# Editing an antibody against ORF060

The target was ORF060 from Bacilli, possibly a single domain of it: MDTNKLKSKLVYNKIDPSTLLDSLKEKGINISKSSYYKRMRGEVEFSLSEIRSIADILELTPEEIMDIFFN

The starting antibody Fv, numbered sequentially along each chain: VH: EVKLEESGGGLVQPGGSMKLSCAASGFRFGLRFLDWVRQSPEKGLEWVAEIKIKKDNYATNYAESVKGRFTISRDDSRSVVYLQMNNLKPEDTGIYYCTGRPYEYWGQGTTLTVSS VL: DIVLTQSPASLAVSLGQRATISCRASESVIKEGFDMLNWFQQKAGQPPKFLIYAASILNSGVPARFSGSGSGTDFSLIIHPVEEDDTAVYFCQQDASDTTTFGGGTKLEIK

Predicted complex (target, then binder):
């Protein structure tokens, strides 16, 4: 996972962690703040359902999904 | 597909008023800060106003040159952003775009001409 | 406000060569660990097109011949090799402060 590209996408879209986690919760995905930061540090991988939901929230293209999560 | 469509521009005399609208679709409107940016030959691209999201109580910011005269607002249920412009000046003349940060999507703009 | 100064104001570059456009900020544009400096392309009669964010990250669909570099206050947009379709005005923009600002633009002509 390219953590810098993901973080850049969040910062430039003005989506802070609380907004992202709230949006994920609305999609039925519950990630604690600490678990989120473990994923952002690369200590835990995002699941496929988490990746799909993040991509939907950030409106990522298939190319961006591949560049960020599957490089 | 993302669409942004500005409307409401036209010719107006100095001191007049005009309201711009921007209809948006194809993206998560309620998750995006929305901005008006204008462009003129004299000043180039110039940010005008920003409105934040529901979580931020729809807080607004304005360029100093328009503060007190312009009001940005949004209707998330209709996916529309507005710009109410009062006490218009010749230097407000330009093409007005609606967009969000980081300005990934732009409409075609609507032209405002403020001339006596 | 953070003033962005672009240079040159215009340049003409032969097809296939390198174009370099500079943007200097009056103060650092680093926020939350990122250079909040973007690049846009605007062709005649069209709205701006988003090219690069975070100084060096290409937006989706932007050709690899575009690149960005720099940090803090000094930034460059590089186009190599230039193609005829690259005829446009190029703007830098900062989003580090509550009052975002744009550079004055650089007109690129091919040949």
């Amino acid at each position: 996972m390219d953590t810098n590209k993901l973080k850049s996408k969040l910062v430039y879209n003005k989506i802070d962690p609380s907004t992202l986690l709230d949006s994920l919760k609305e999609k039925g995905i519950n990630i604690s703040k600490s678990s989120y930061y473990k994923r952002m540090r690369g200590e835990v991988e995002f699941s496929l359902s988490e990746i799909r939901s993040i991509a939907d929230i950030l409106e990522l293209t298939p190319e961006e999904i591949m560049d960020i999560f599957f490089n | 597909e993302v669409k942004l469509e500005e409307s409401g521009g036209g010719l107006v005399q100095p001191g007049g008023s005009m309201k711009l609208s921007c209809a948006a679709s194809g993206f998560r409107f309620g998750l995006r800060f929305l901005d008006w940016v204008r462009q003129s030959p004299e000043k180039g691209l110039e940010w005008v106003a920003e409105i934040k999201i529901k979580k931020d109580n729809y807080a607004t910011n304005y360029a100093e040159s328009v503060k007190g005269r312009f009001t940005i607002s949004r209707d998330d249920s209709r996916s529309v952003v507005y710009l109410q412009m009062n006490n218009l000046k010749p230097e407000d003349t330009g093409i007005y775009y609606c967009t969000g940060r980081p300005y990934e999507y732009w409409g075609q703009g609507t032209t405002l001409t403020v001339s006596s | 406000d953070i003033v962005l100064t672009q240079s040159p104001a215009s340049l003409a570059v032969s097809l296939g060569q390198r174009a370099t456009i500079s943007c200097r900020a009056s103060e650092s544009v680093i926020k939350e660990g990122f250079d909040m400096l973007n690049w846009f392309q605007q062709k005649a009669g069209q709205p701006p097109k988003f090219l690069i964010y975070a100084a060096s990250i290409l937006n989706s669909g932007v050709p690899a011949r575009f690149s960005g570099s720099g940090s803090g206050t000094d930034f460059s947009l590089i186009i190599h090799p230039v193609e005829e379709d690259d005829t446009a005005v190029y703007f830098c923009q900062q989003d580090a402060s509550d009052t975002t600002t744009f550079g004055g633009g650089t007109k690129l002509e091919i040949k």

All structures were modelled, and all effects on binding were predicted from those models rather than measured.

Design 1. The first edit was light-chain methionine 36 to glutamate, in CDR-L1, where the methionine lay against the target's Val11 and Tyr12. The edit made predicted binding weaker, and the starting antibody remained the template. The glutamate could not be placed with confidence, but a charged group was probably a poor match for this largely nonpolar patch.

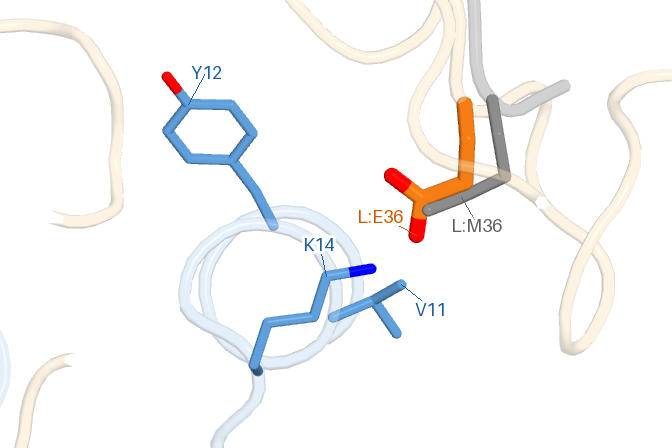
Light-chain methionine 36 to glutamate near target Val11, Tyr12 and Lys14, with the old side chain gray, the new one orange and target residues blue. These views use one predicted model apiece and draw its polar contacts as dashes; only those that persist from model to model count as bonds in the text.

Design 2. In CDR-H3, the edit was heavy-chain proline 102 to alanine. The proline rested on the target's Tyr12 and Asn13. This design was predicted to be far tighter, and it became the template. Alanine still touched Tyr12 and added a hydrogen bond to it through its own backbone. Among other shifts, heavy-chain Glu50 formed a salt bridge with target Lys14, and heavy-chain Arg101 moved away from that lysine's like charge, though closer to target Lys9. Proline has no backbone NH and restricts a loop's shape, so removing it probably let CDR-H3 settle better.

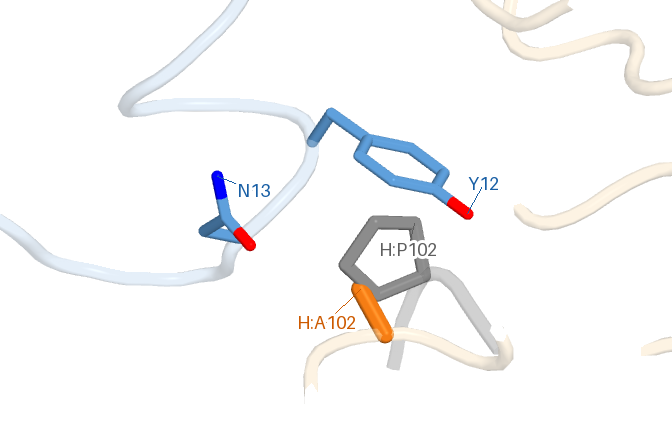
Heavy-chain proline 102 to alanine, beside target Tyr12 and Asn13.

Design 3. Next came light-chain isoleucine 57 to arginine, in CDR-L2, where the isoleucine only grazed the target's Ser8. The edit seemed to enhance predicted affinity and was carried forward. Arginine reached across to lie against target Lys5. Both are positively charged, so the benefit more likely came from a long, flexible side chain covering more of the helix than from charge.

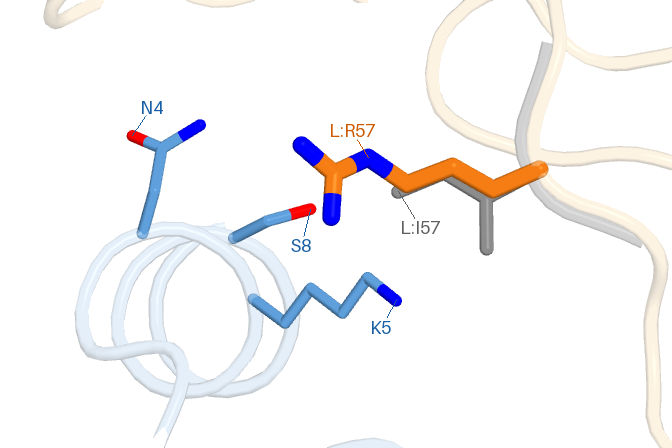
Light-chain isoleucine 57 to arginine, with target Asn4, Lys5 and Ser8.

Design 4. This design combined heavy-chain arginine 28 to lysine (CDR-H1), heavy-chain arginine 101 to lysine (CDR-H3) and light-chain asparagine 59 to histidine (CDR-L2). Arg28 made a salt bridge with target Asp56 and touched Ile57 and Glu59, but sat near the target's positive Lys27. Arg101 paired with target Glu59, and Asn59 had no steady partner. Carrying these edits, the binder was expected to attach more firmly, and all three entered the template. Lys28 kept the salt bridge while clearing Lys27, Lys101 merely leaned on Glu59, and His59 stayed out of contact. Less repulsion may have helped, but no single edit could be credited.

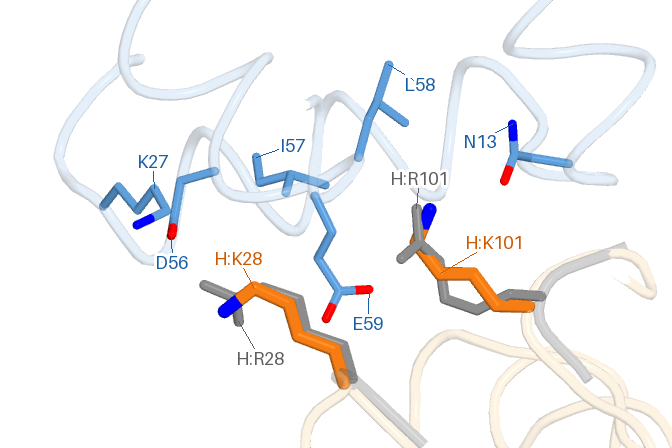
Heavy-chain arginines 28 and 101 to lysine, with target Asn13, Lys27, Asp56, Ile57, Leu58 and Glu59.

Design 5. The edit was light-chain aspartate 35 to glutamate, at a CDR-L1 position with no lasting target contact in the template. It made predicted binding no different, and the aspartate stayed. Glutamate found no partner either, as might be expected of the same charge on a slightly longer side chain.

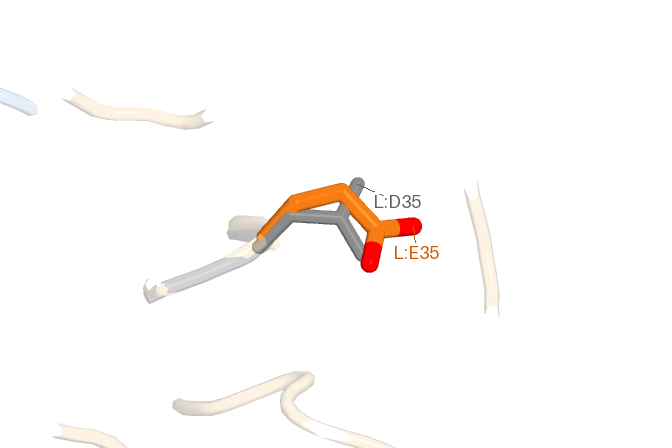
Light-chain aspartate 35 to glutamate, with no target residue close enough to draw.

Design 6. Three heavy-chain edits came together: phenylalanine 33 to valine in CDR-H1, and tyrosine 103 to serine and glutamate 104 to tyrosine in CDR-H3. Phe33 lay on target Lys14, Tyr103 brushed target Tyr12 and Lys14, and Glu104 formed a salt bridge with target Lys9. The design was predicted to be far looser than the template and was dropped. Val33 still touched Lys14, Ser103 lost contact, and Tyr104 hydrogen-bonded to Lys9 and rested on Tyr12. Giving up the charge pair and shrinking two aromatic residues were both plausible costs, but they could not be separated.

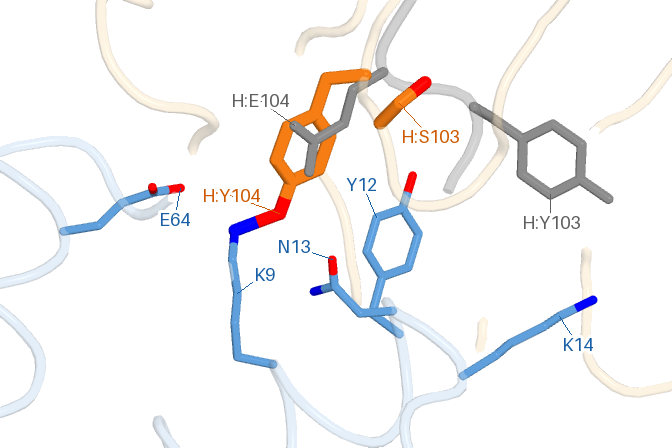
Heavy-chain glutamate 104 to tyrosine and tyrosine 103 to serine, with target Lys9, Tyr12, Asn13, Lys14 and Glu64.

Design 7. In CDR-L2, the edit was light-chain alanine 55 to valine. The alanine made no steady contact with the target. The edit seemed to leave predicted affinity intact and was not kept. Valine also stayed clear of the target. Light-chain Ser60 and Gly61 lost their hydrogen bonds to target Glu63, which suggested that those bonds contributed little.

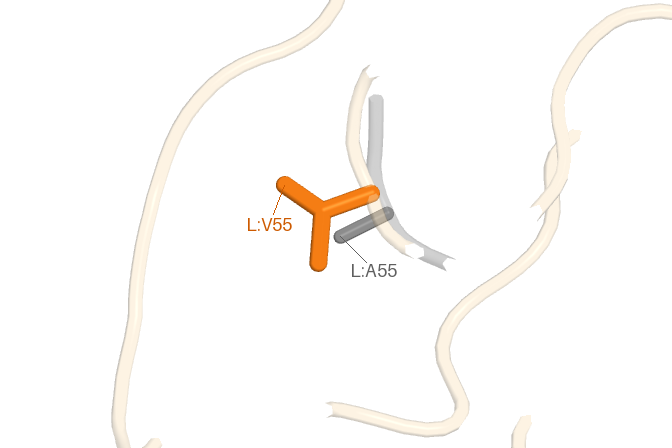
Light-chain alanine 55 to valine, with no target residue within drawing range.

Design 8. The next edit was heavy-chain leucine 31 to tyrosine, in CDR-H1. The leucine lightly touched the target's Ile15, Thr19, Ser23 and Ile57. Carrying the tyrosine, the binder was expected to attach much less firmly, so the template stood. Tyr31 pressed on Ile57, while heavy-chain Lys28 lost its own contact there. A rigid ring may have fitted this space poorly and disturbed the rest of the loop.

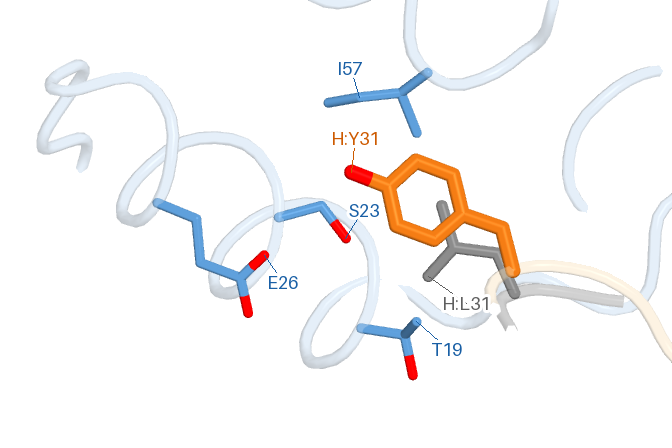
Heavy-chain leucine 31 to tyrosine, with target Thr19, Ser23, Glu26 and Ile57.

Design 9. This design joined heavy-chain lysine 55 to serine (CDR-H2), heavy-chain glutamate 104 to tryptophan and light-chain phenylalanine 34 to threonine (CDR-L1). Lys55 paired with target Asp22 and lay along Ser18 and Thr19, Glu104 paired with target Lys9, and Phe34 covered target Asn4, Lys7, Ser8 and Val11. The edits made predicted binding much weaker and were discarded. Ser55 hydrogen-bonded to Thr19, Trp104 lay on Lys9 and Tyr12, and Thr34 reached only Ser8. The new contacts apparently could not replace the lost salt bridges and aromatic cover, though each edit's share was unknown.

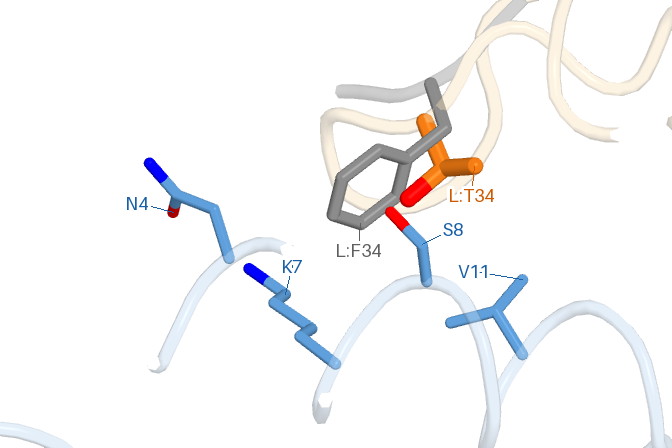
Light-chain phenylalanine 34 to threonine, with target Asn4, Lys7, Ser8 and Val11.

Design 10. Here the edit was heavy-chain lysine 101 to arginine, restoring the starting residue where the lysine leaned on target Glu59. The prediction was about the same as for the template, which kept its lysine. Arginine regained its salt bridge and its hydrogen bond to the Glu59 backbone, while light-chain Ser60 slipped off target Thr61 and Glu64. Either basic residue seemed to serve, so the gain in design 4 probably came from its other edits.

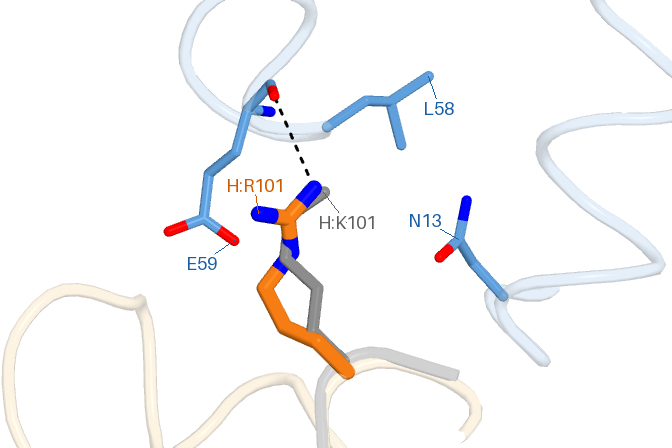
Heavy-chain lysine 101 to arginine, with target Asn13, Leu58 and Glu59.

Design 11. In CDR-H1, the edit was heavy-chain arginine 32 to phenylalanine. The arginine hydrogen-bonded to target Asn13 and the backbone of Leu58, and formed a salt bridge with Glu59. The edit seemed to diminish predicted affinity and was set aside. Phenylalanine settled against target Ile15 and Glu59 but could make none of those polar bonds. Heavy-chain Lys101 shifted toward Asn13 and Leu58, apparently without making up the loss.

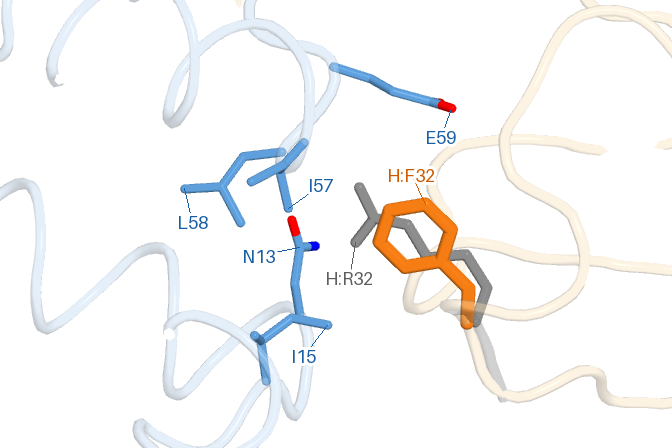
Heavy-chain arginine 32 to phenylalanine, with target Asn13, Ile15, Ile57, Leu58 and Glu59.

Design 12. The edit was heavy-chain lysine 28 to serine. The lysine stretched over target Asp56, Ile57 and Glu59, making a salt bridge with Asp56. Carrying serine, the binder was expected to attach less firmly, and the lysine stayed. Serine kept a backbone hydrogen bond to Glu59 and added one from its side chain, but no longer reached Asp56 or Ile57. This acidic stretch probably called for both length and positive charge.

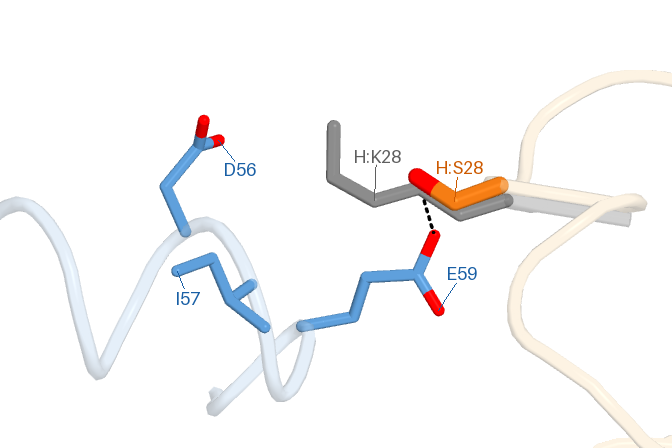
Heavy-chain lysine 28 to serine, with target Asp56, Ile57 and Glu59.

Design 13. In CDR-L1, the edit was light-chain glutamate 32 to glutamine, where the glutamate rested on target Val11. It made no real difference to predicted binding, and the template was unchanged. Glutamine, similar in shape but neutral, rested on Val11 too, so the contact did not appear to depend on charge.

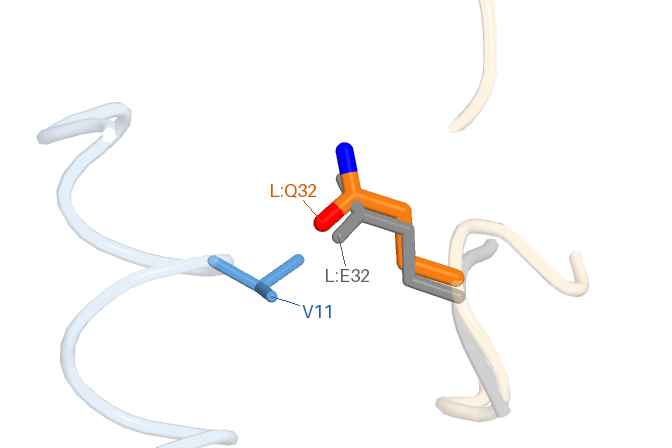
Light-chain glutamate 32 to glutamine, beside target Val11.

Design 14. The next edit was heavy-chain leucine 31 to histidine, replacing the side chain that skimmed target Ile15, Thr19, Ser23 and Ile57. The design was predicted to be looser than the template and was not adopted. Histidine made no steady contact, and heavy-chain Lys28 again came off Ile57. Taken with the tyrosine result, this suggested that a nonpolar, branched side chain suited the space better than a ring with a polar group.

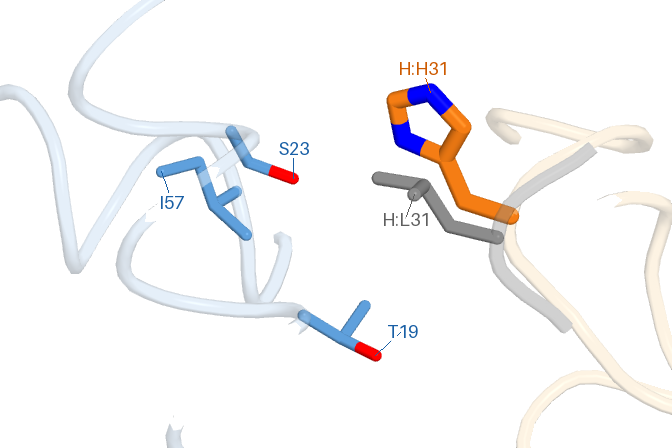
Heavy-chain leucine 31 to histidine, with target Thr19, Ser23 and Ile57.

Design 15. This design combined heavy-chain phenylalanine 33 to leucine, light-chain phenylalanine 34 to isoleucine and light-chain arginine 57 to histidine. On the target, Phe33 touched Lys14, Phe34 spanned Asn4, Lys7, Ser8 and Val11, and Arg57 lay along Lys5 and Ser8. Together the edits seemed to diminish predicted affinity, and none was kept. Leu33 still met Lys14, Ile34 lost only Asn4, and His57 touched Lys5 while trading Ser8 for a hydrogen bond to Asn4. Heavy-chain Lys28 also drifted toward target Lys27. Smaller side chains may have filled the interface less well, but no one edit could be blamed.

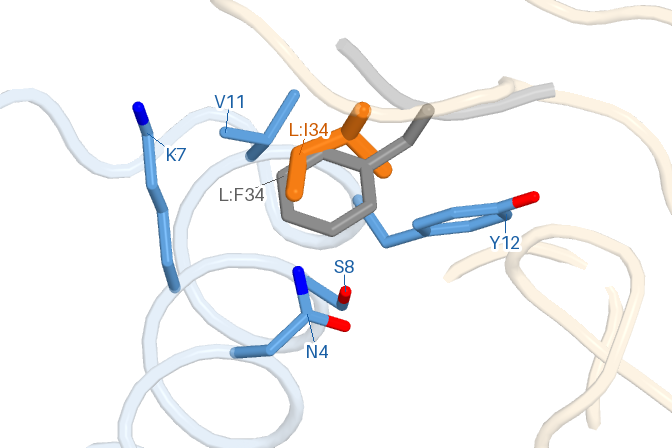
Light-chain phenylalanine 34 to isoleucine, with target Asn4, Lys7, Ser8, Val11 and Tyr12.

Design 16. The edit was heavy-chain arginine 32 to methionine, at the residue linking target Asn13, Leu58 and Glu59. Carrying methionine, the binder was expected to attach less firmly, so the arginine remained. Methionine simply lay against Glu59. A flexible nonpolar chain had fared like the rigid phenylalanine, which pointed to arginine's charge and hydrogen bonds as the missing features.

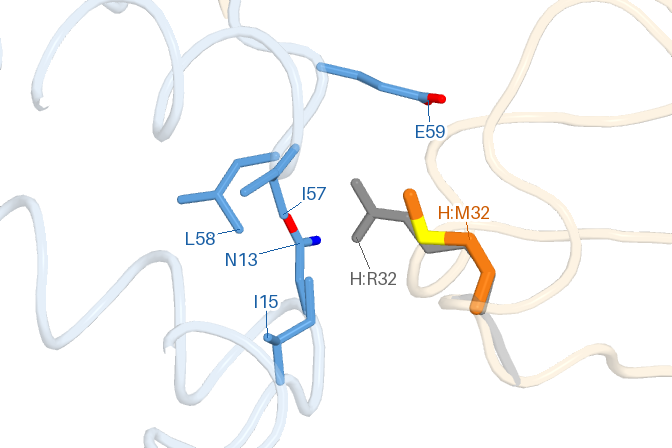
Heavy-chain arginine 32 to methionine, with target Asn13, Ile15, Ile57, Leu58 and Glu59.

Design 17. In CDR-H1, the edit was heavy-chain phenylalanine 27 to glutamine. The phenylalanine made only glancing contact with target Glu59. The edit made predicted binding much weaker and was dropped. Glutamine touched Glu59 just as lightly, so direct contact did not explain the result. Next door, heavy-chain Lys28 lost its hold on target Ile57 and its backbone hydrogen bond to Glu59, and approached target Lys27. The phenylalanine probably braced the loop from within.

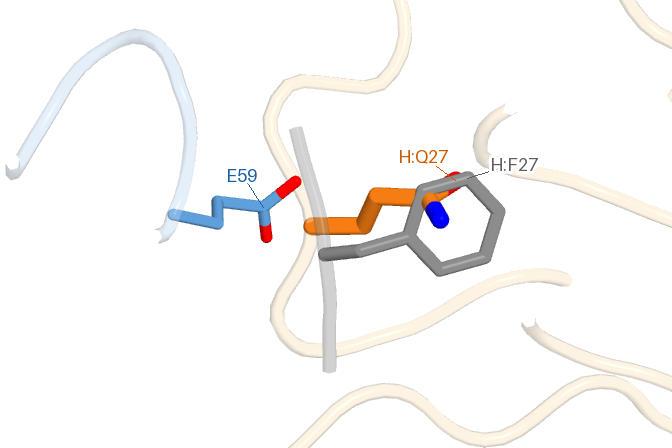
Heavy-chain phenylalanine 27 to glutamine, near target Glu59.

Design 18. The edit was light-chain arginine 57 to tyrosine, where the arginine lay along target Lys5 and Ser8. The design was predicted to be looser than the template, and the arginine stayed. Tyrosine touched the same residues, so the contacts alone did not account for the difference.

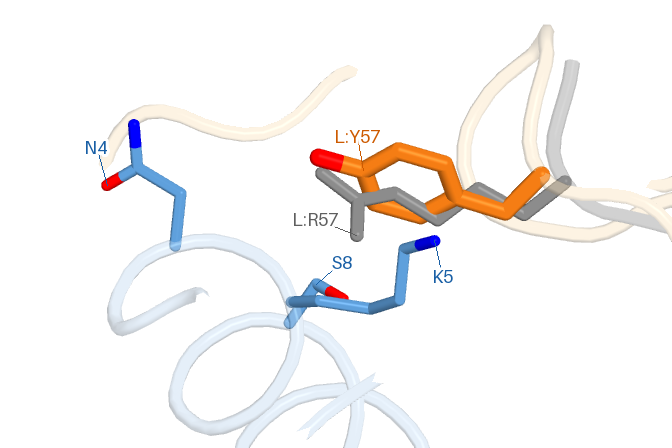
Light-chain arginine 57 to tyrosine, with target Asn4, Lys5 and Ser8.

The best design overall was design 4, predicted to bind far better than the start, with a confidently modelled interface. It carried heavy-chain Lys28, Lys101 and Ala102, and light-chain Arg57 and His59.

Its sequence: VH: EVKLEESGGGLVQPGGSMKLSCAASGFKFGLRFLDWVRQSPEKGLEWVAEIKIKKDNYATNYAESVKGRFTISRDDSRSVVYLQMNNLKPEDTGIYYCTGKAYEYWGQGTTLTVSS VL: DIVLTQSPASLAVSLGQRATISCRASESVIKEGFDMLNWFQQKAGQPPKFLIYAASRLHSGVPARFSGSGSGTDFSLIIHPVEEDDTAVYFCQQDASDTTTFGGGTKLEIK

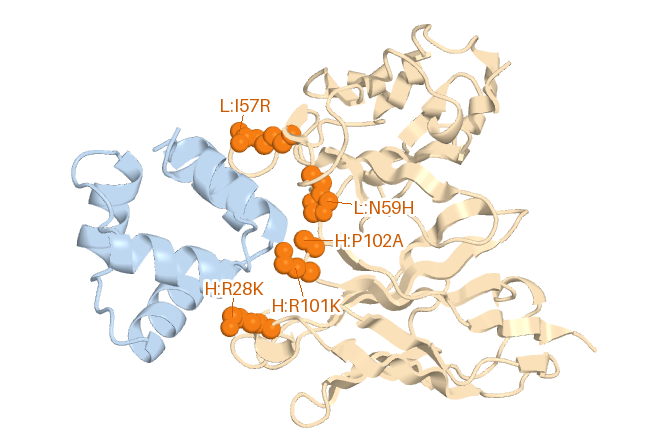
The final complex, with the target pale blue, the binder pale orange and side chains that differ from the start shown as orange spheres.

The predictions favored a binder that met the target's acidic Asp56 to Glu59 stretch with long, basic heavy-chain residues: lysine at 28, arginine at 32, and either one at 101. Around target Tyr12 they favored alanine over proline at heavy-chain 102, the largest single gain. Over the helix leading up to that tyrosine, they favored methionine rather than glutamate at light-chain 36, and arginine at light-chain 57.

The best model also covered that helix with light-chain Phe34 and laid heavy-chain Phe33 on target Lys14. It paired heavy-chain Glu104 with target Lys9, heavy-chain Lys55 with target Asp22, and both heavy-chain Glu50 and light-chain Asp95 with Lys14. These residues were changed only in groups or not at all, so their individual worth was less certain.

The predictions argued against nonpolar residues at heavy-chain 32, a short side chain at heavy-chain 28, and polar replacements for heavy-chain Phe27 and Leu31, which seemed to support CDR-H1 despite making little target contact. Conservative edits at light-chain 32, 35 and 55 offered no predicted gain.